The binder covers a surface of helices, strands and connecting loops on a MarR-family DNA-binding transcriptional regulator from Actinomycetes. The binder itself is a helical miniprotein of 91 residues.

Target sequence: MPATAISIETAADAVADERVQAFGVLLTAAARLERLLGLAMERESGISHAMFEVLLRLAAAPDGVTMGDLSRDAVLTSGGATRLVDRMVDAGLVLRRRSRTDRRIKVVTITPLGERKLAEAAQRHARAIDEHVFQVLEPEQLAATVAGLDRLGHHAEEALPPLG

Starting binder: QKFSKEEIKKILEKLKEKFEKFSKEFKDFLKKKGKSSDKEIKDLFEQLFYMAEVILDDIDDDDDDDEEEIQKQFKRFMRFLRKFQKLLRQQ

Backbone model:
């Protein structure tokens, strides 16, 4: 809010801009935590963090999720989401099927093996999150951070252009 | 080995009937064995049943265009079936 009068005219201005810096901190923290926890997940559970997030999303949606929604939710290109899901189908973690509520649409659903993998990975992942996030932030900081990121995510979803 | 939709349907319906009967006997079987592998066997059984239901549902839906996708689904089903059979023999 108070920075609306500040203009960026030089490279030095960009480096010093508080808005640019703050967004960089957000992205750097997310990238480092995802790498840290993702490497542990791949080592211990045999799935990538992206696969874990797809399984988590599908477990919350028993009727399934379209490829379009998965691509949007995972912040992947449509091609990247398709390749990821193909690997998960080959591993038996998910299936493509017709929606039970609208048979004209195709959805992705989690399988029993996918649910087992999710539960096993989540138990280890929760311990890692506790160690690297919950023990690092005070409870009030964590709650504020999660709430802020949730609001930013919803805003960005609404502001993104429609898929073409 | 490529199977027709009718052949796949007959195979899966037969296996699904066998799975339903086996489910009762299977629970009794696992109680007798009392092995830590009970969870893995049960998970594969549930996986196979779910996969069969999805394939049968797709076959019964008279949209005519994805015989090749049904073939892929069936190949994956057969791979997990072989895993299940192998695991049962190890018991």
């Amino acid at each position: 809010m108070p920075a609306t009068a500040i203009s960026i005219e030089t490279a030095a201005d960009a480096v010093a801009d508080e808005r640019v810096q703050a967004f960089g901190v957000l992205l750097t923290a997310a990238a480092r935590l995802e790498r840290l926890l993702g490497l542990a997940m791949e080592r211990e559970s045999g799935i990538s963090h992206a696969m874990f997030e797809v399984l988590l999303r599908l477990a919350a949606a028993p009727d399934g999720v379209t490829m379009g929604d998965l691509s949007r939710d995972a912040v992947l290109t449509s091609g990247g989401a398709t390749r990821l899901v193909d690997r998960m189908v080959d591993a038996g973690l998910v299936l493509r099927r017709r929606s039970r509520t609208d048979r004209r649409i195709k959805v992705v659903t989690i399988t029993p093996l996918g649910e087992r993998k999710l539960a096993e990975a989540a138990q280890r992942h929760a311990r890692a999150i506790d160690e690297h996030v919950f023990q690092v932030l005070e409870p009030e900081q964590l709650a504020a951070t999660v709430a802020g990121l949730d609001r930013l995510g919803h805003h960005a979803e609404e502001a993104l252009p429609p898929l073409g | 080995q490529k199977f027709s939709k009718e052949e796949i349907k007959k195979i899966l319906e037969k296996l699904k009937e066998k799975f339903e009967k086996f489910s009762k006997e299977f629970k009794d079987f696992l109680k007798k064995k009392g092995k830590s592998s009970d969870k893995e066997i049960k998970d594969l059984f549930e996986q196979l049943f779910y996969m069969a239901e999805v394939i049968l549902d797709d076959i019964d839906d008279d949209d005519d265009d994805d015989e090749e996708e049904i073939q892929k689904q069936f190949k994956r089903f057969m791979r997990f079936l072989r895993k299940f059979q192998k695991l049962l023999r190890q018991q």

On the target, V89, G92, L95, T111, P112 and L113 form an uncharged patch, flanked by basic R96, R97, R98, R103 and R116 and by acidic D86 and D90. Binder helices 2 and 3 lie against this surface. All structures and binding outcomes here are predicted rather than measured. Each step makes replacements in the best binder so far, called the baseline, and is compared with it.

## Step 1: Both contacting helices

With E46->Q, Y50->F, M51->A and F80->M, predicted binding is greatly reduced. In the baseline, binder Y50 rests on target L95, T111 and P112 and hydrogen-bonds to T109, while binder F80 covers target G92 and L113. The variant cannot be placed reliably, and no single replacement can be blamed.

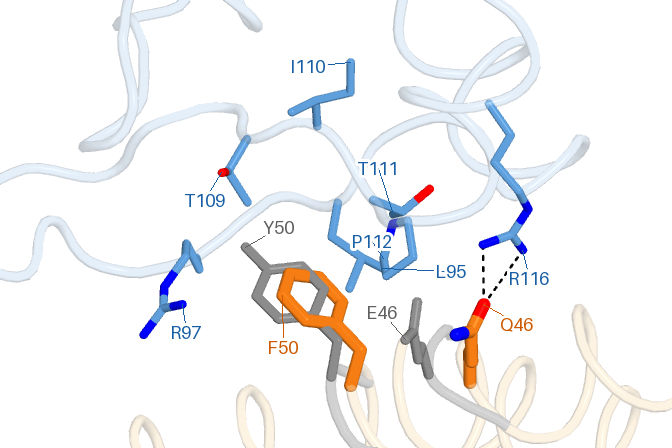
Y50->F and E46->Q near target L95, T109, P112 and R116, with old side chains gray, new ones orange and target residues blue. Only one of the repeated predictions is pictured each time, with dashes for its possible hydrogen bonds; the text goes by what most predictions agree on, which may be fewer bonds.

## Step 2: The C-terminal end

The pair R82->K and Q91->L is predicted to be neutral. Neither position holds a lasting contact with the target before or after, which may explain the result, although binder R76 loses its salt bridge to target D90. The baseline is retained.

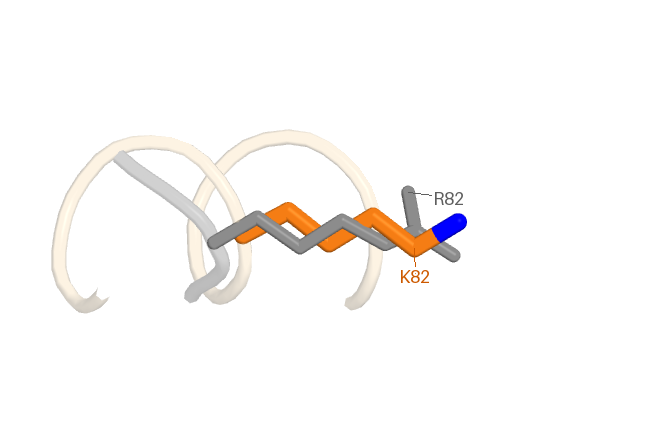
R82->K, with no target residue near enough to draw.

## Step 3: Positions 46 and 50

The modelled interaction gets weaker with E46->M and Y50->D. Both new side chains only graze the target, and binder Q47 loses hydrogen bonds to target T111 and L113. A short, charged aspartate is plausibly a poor substitute for a ring lying across leucine and proline, though the methionine may contribute.

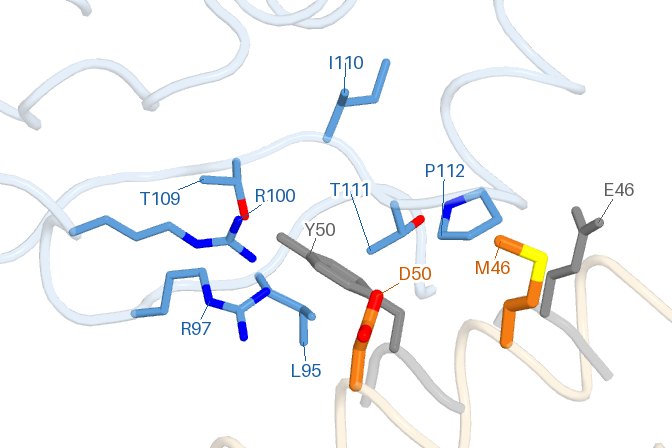
Y50->D and E46->M beside target L95, R97, T111 and P112.

## Step 4: Along helix 2

Together, E40->P, M51->L, D57->K and D58->N come out far behind in the prediction. Binder D57 originally pairs with target R97 and R103, and the variant has no dependable bound arrangement. Lysine may be repelled by these arginines and proline may disturb the helix, but the effects are not separated.

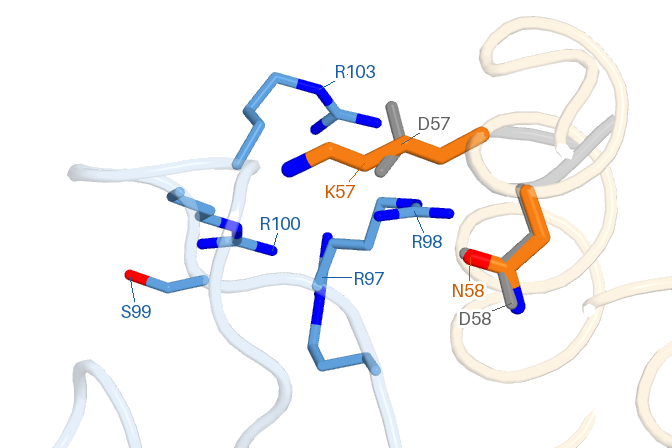
D57->K and D58->N, overlaid on the baseline pose, near target R97, R98 and R103.

## Step 5: Positions 51 and 80

M51->Q with F80->V is predicted to be strongly deleterious. Baseline M51 only brushes target L95, whereas binder F80 lies against target G92 and L113. Valine probably cannot reach as far as the ring, but the variant's placement is uncertain and the glutamine could also matter.

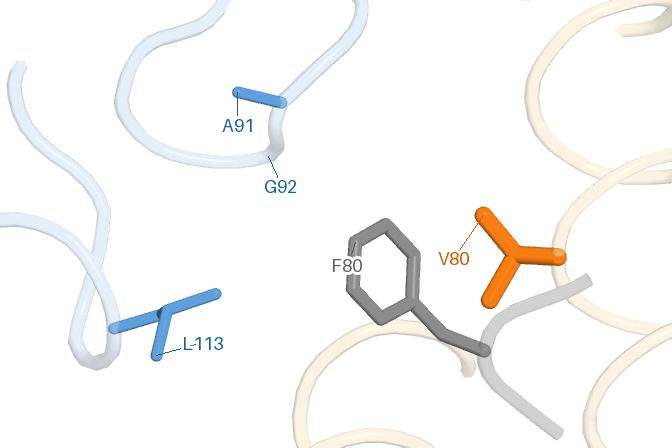
F80->V next to target A91, G92 and L113.

## Step 6: Helices 1 and 3

Predicted binding is improved by L15->V and R76->T. Binder position 15 stays out of the interface, and T76 gives up the arginine's packing on target V89 and salt bridge to D90. Elsewhere, binder E46 trades target P112 for a salt bridge to R116, binder Y50 hydrogen-bonds to the target I110 backbone, and binder M51 settles on target L95. The benefit may therefore be indirect. Both replacements enter the baseline.

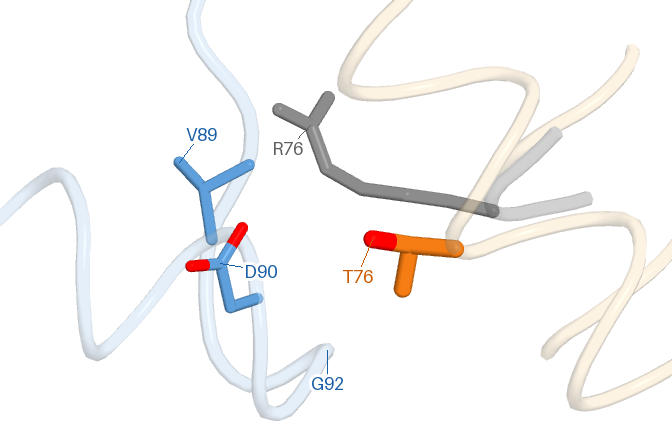
R76->T facing target V89, D90 and G92.

## Step 7: Positions 73 and 80

The variant carrying Q73->D and F80->V falls far behind in the prediction. Baseline Q73 lies on target V89 and L95 and hydrogen-bonds to the R96 backbone. No trustworthy complex emerges, as with the earlier variant containing F80->V, which casts suspicion on valine without isolating it.

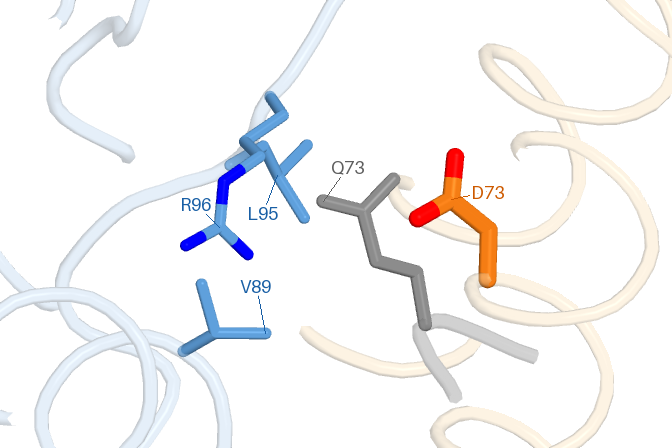
Q73->D beside target V89, L95 and R96.

## Step 8: Glycine and proline

D57->G and K72->P leave predicted binding essentially unchanged. Glycine keeps the backbone hydrogen bond to target R103 but loses the salt bridges to R97 and R103, and proline loses the one to target D86. New contacts, including binder E69 with target K106, may compensate. Neither replacement is kept.

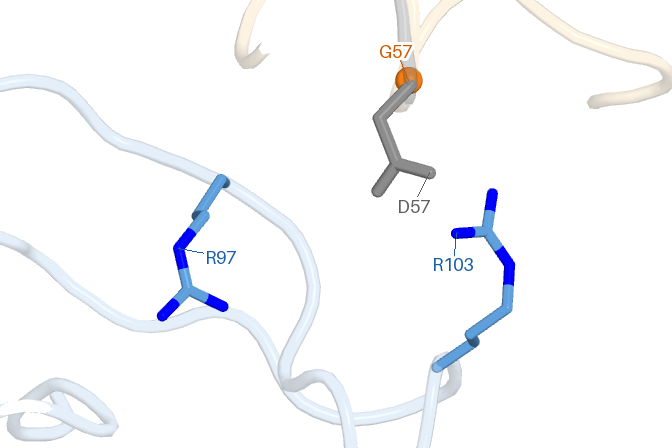
D57->G near target R97 and R103.

## Step 9: Positions 47 and 50

With Q47->R and Y50->D, the modelled interaction gets much weaker. Baseline Q47 hydrogen-bonds to target T111 and the backbones of G92 and L113, one helical turn from the binder's Y50 ring. The variant finds no convincing position, possibly because both replacements put charge against the uncharged patch.

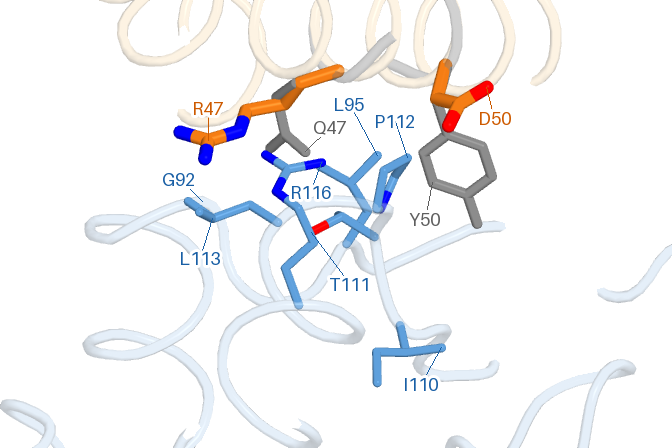
Q47->R and Y50->D, overlaid on the baseline pose, near target G92, L95, T111 and L113.

## Step 10: Helix 2 and the following loop

Q47->I plus D63->N reduces predicted binding. Isoleucine touches target T111 but cannot make the glutamine's hydrogen bonds, and asparagine loses the salt bridge to target R98. Binder Y50 also loses its bond to target T109, and binder F80 its packing on target L113, suggesting a disturbed fit nearby.

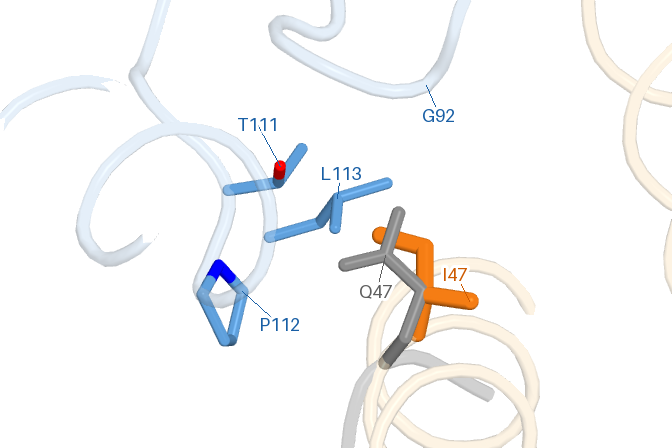
Q47->I among target G92, T111, P112 and L113.

## Step 11: Polar side chains

The combination D57->E, E69->D, Q73->L and R79->Q comes out behind in the prediction. Both acidic replacements still find basic partners. However, binder L73 loses packing on target V89 and the bond to the R96 backbone, and binder Q79 loses the bond to the target D90 backbone. These losses may account for the decline.

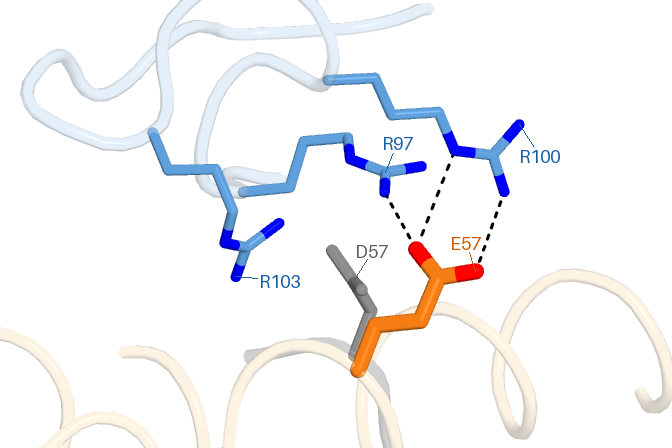
D57->E near target R97, R100 and R103.

## Step 12: Position 46 and early helix 3

E46->P, E69->D, I70->L and K72->R are together predicted to be beneficial. Where lysine pairs only with target D86 and sits near the like-charged R96, arginine lies along target D86, V89 and D90 and pairs with both aspartates. Its broad guanidinium group is a plausible source of the gain, although this step does not isolate it.

Binder P46 gives up the salt bridge to target R116, binder D69 keeps the one to target R96, and binder L70 makes no lasting contact. Binder D58 also gains contacts with target R98 and R103. All four replacements are carried forward.

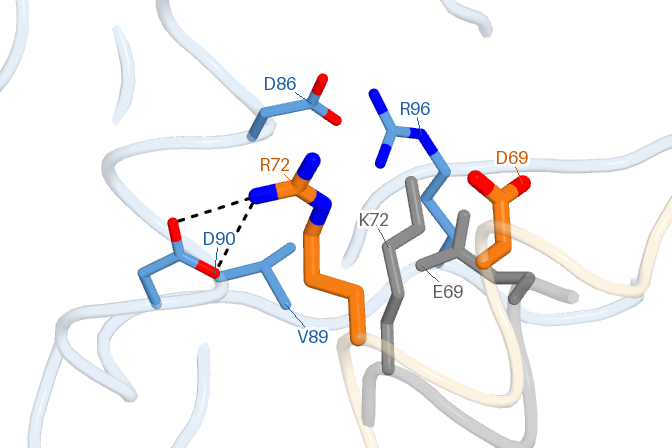
K72->R and E69->D facing target D86, V89, D90 and R96.

## Step 13: Adjacent leucines

Predicted binding drops sharply with R72->L and Q73->L. The leucines keep nonpolar contact with target V89 and L95, respectively, but the salt bridges to target D86 and D90 and the hydrogen bond to the R96 backbone disappear. Hydrophobic contact alone seems insufficient here.

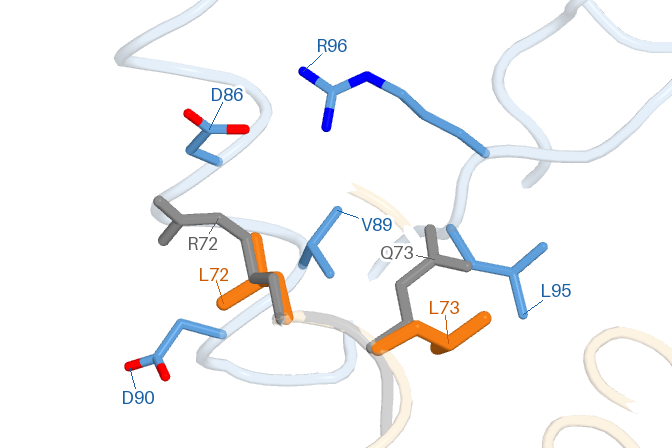
R72->L and Q73->L against target D86, V89, D90, L95 and R96.

## Step 14: Positions 58 and 72

D58->V with R72->K is predicted to be deleterious. Valine loses the aspartate's salt bridge to target R103 and hydrogen bond to the R98 backbone. Lysine preserves the positive charge but engages only target D86. Either loss could explain the outcome.

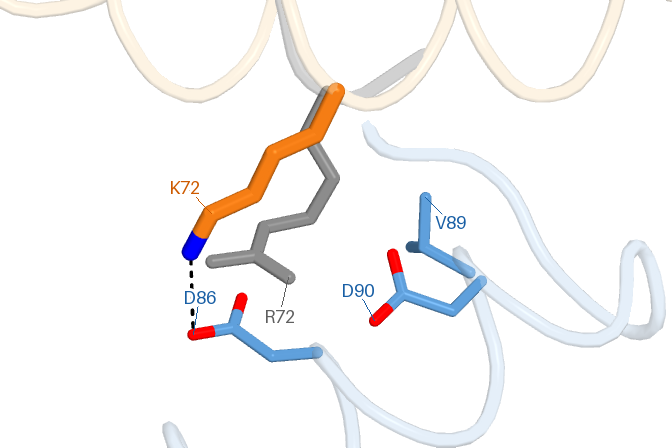
R72->K beside target D86, V89 and D90.

## Step 15: Positions 50 and 72

The modelled interaction becomes far weaker after Y50->E and R72->I. Glutamate still touches target L95 and pairs with R97, but leaves T109, T111 and P112, while binder D57 loses its own bridge to target R97. Isoleucine merely skims target V89. The new charge pair apparently cannot offset the loss of both ring and arginine.

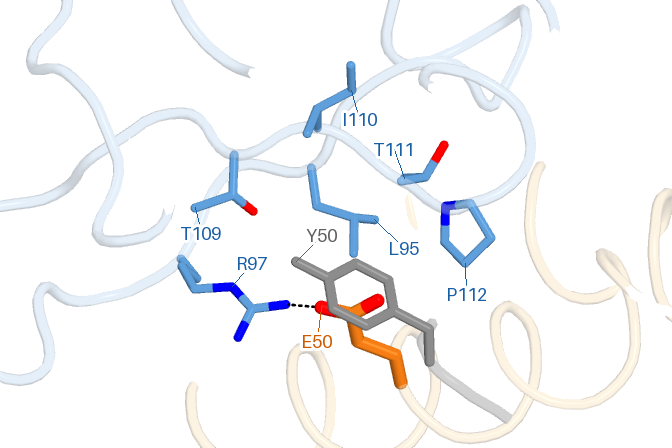
Y50->E near target L95, R97, T109 and P112.

## Step 16: Phenylalanines and lysines

Y50->F, D61->K, R72->K and R79->F come out behind in the prediction. Binder F50 preserves the ring packing, though without the hydrogen bond to target T109. Binder K61 brings positive charge close to target R98, binder K72 loses the bridge to target D86, and binder F79 loses hold of target D90. The cost may be spread across these changes.

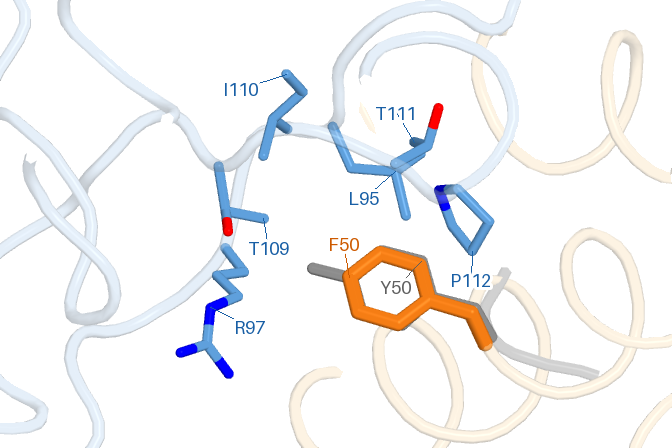
Y50->F against target L95, T109, I110, T111 and P112.

## Step 17: Positions 47 and 62

With Q47->L and D62->Y, predicted binding is about the same. Leucine gives up the glutamine's hydrogen bonds but rests on target T111 and L113, and tyrosine loses the salt bridge to target R98. Those hydrogen bonds thus appear dispensable if the side chain packs suitably. The baseline stands.

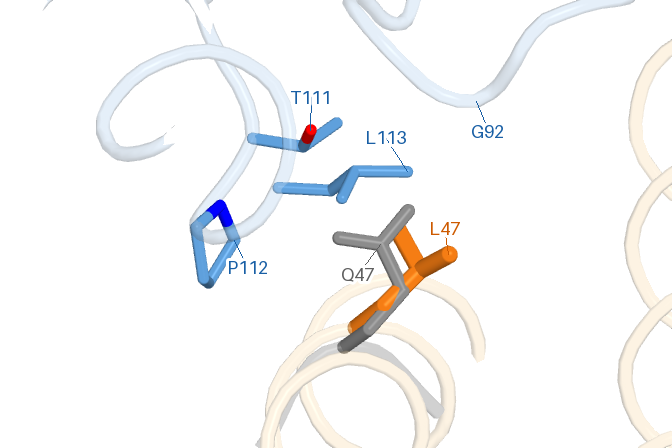
Q47->L among target G92, T111, P112 and L113.

## The resulting design and the target's preferences

The best design is the baseline from step 12, which comes out far ahead of the starting binder in the prediction. It carries L15->V, E46->P, E69->D, I70->L, K72->R and R76->T.

Final binder: QKFSKEEIKKILEKVKEKFEKFSKEFKDFLKKKGKSSDKEIKDLFPQLFYMAEVILDDIDDDDDDDEEDLQRQFKTFMRFLRKFQKLLRQQ

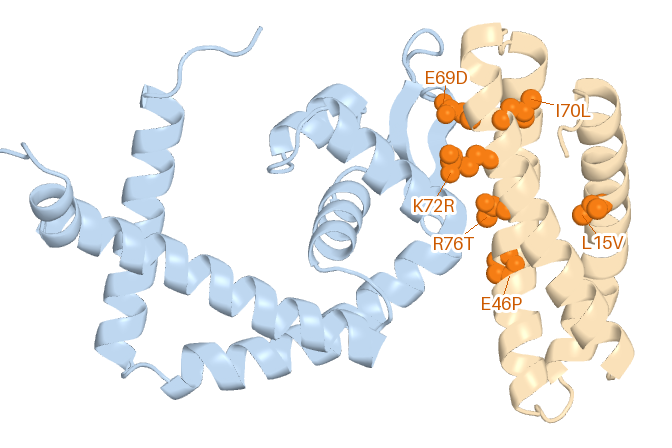
The final complex, with the target pale blue, the binder pale orange and side chains that differ from the start as orange spheres.

Because every step combines replacements, preferences at single positions remain inferences. On the uncharged patch, the predictions favor aromatic rings: binder Y50 over target L95, T111 and P112, and binder F80 over target G92 and L113. Binder position 47 suits glutamine and appears to tolerate leucine.

Around that patch, they favor complementary charge and hydrogen bonds to the target backbone. Binder R72 spans target D86 and D90, while binder Q73 and R79 reach the backbones of target R96 and D90. Binder aspartates, including D57, D58 and D61, face target R97, R98 and R103, although the salt bridges from binder positions 57 and 62 seem expendable.

The predictions argue against acids at binder position 50, nonaromatic residues at 80, isoleucine or arginine at 47, lysines facing the target's arginine cluster, and aliphatic side chains in place of binder R72 and Q73.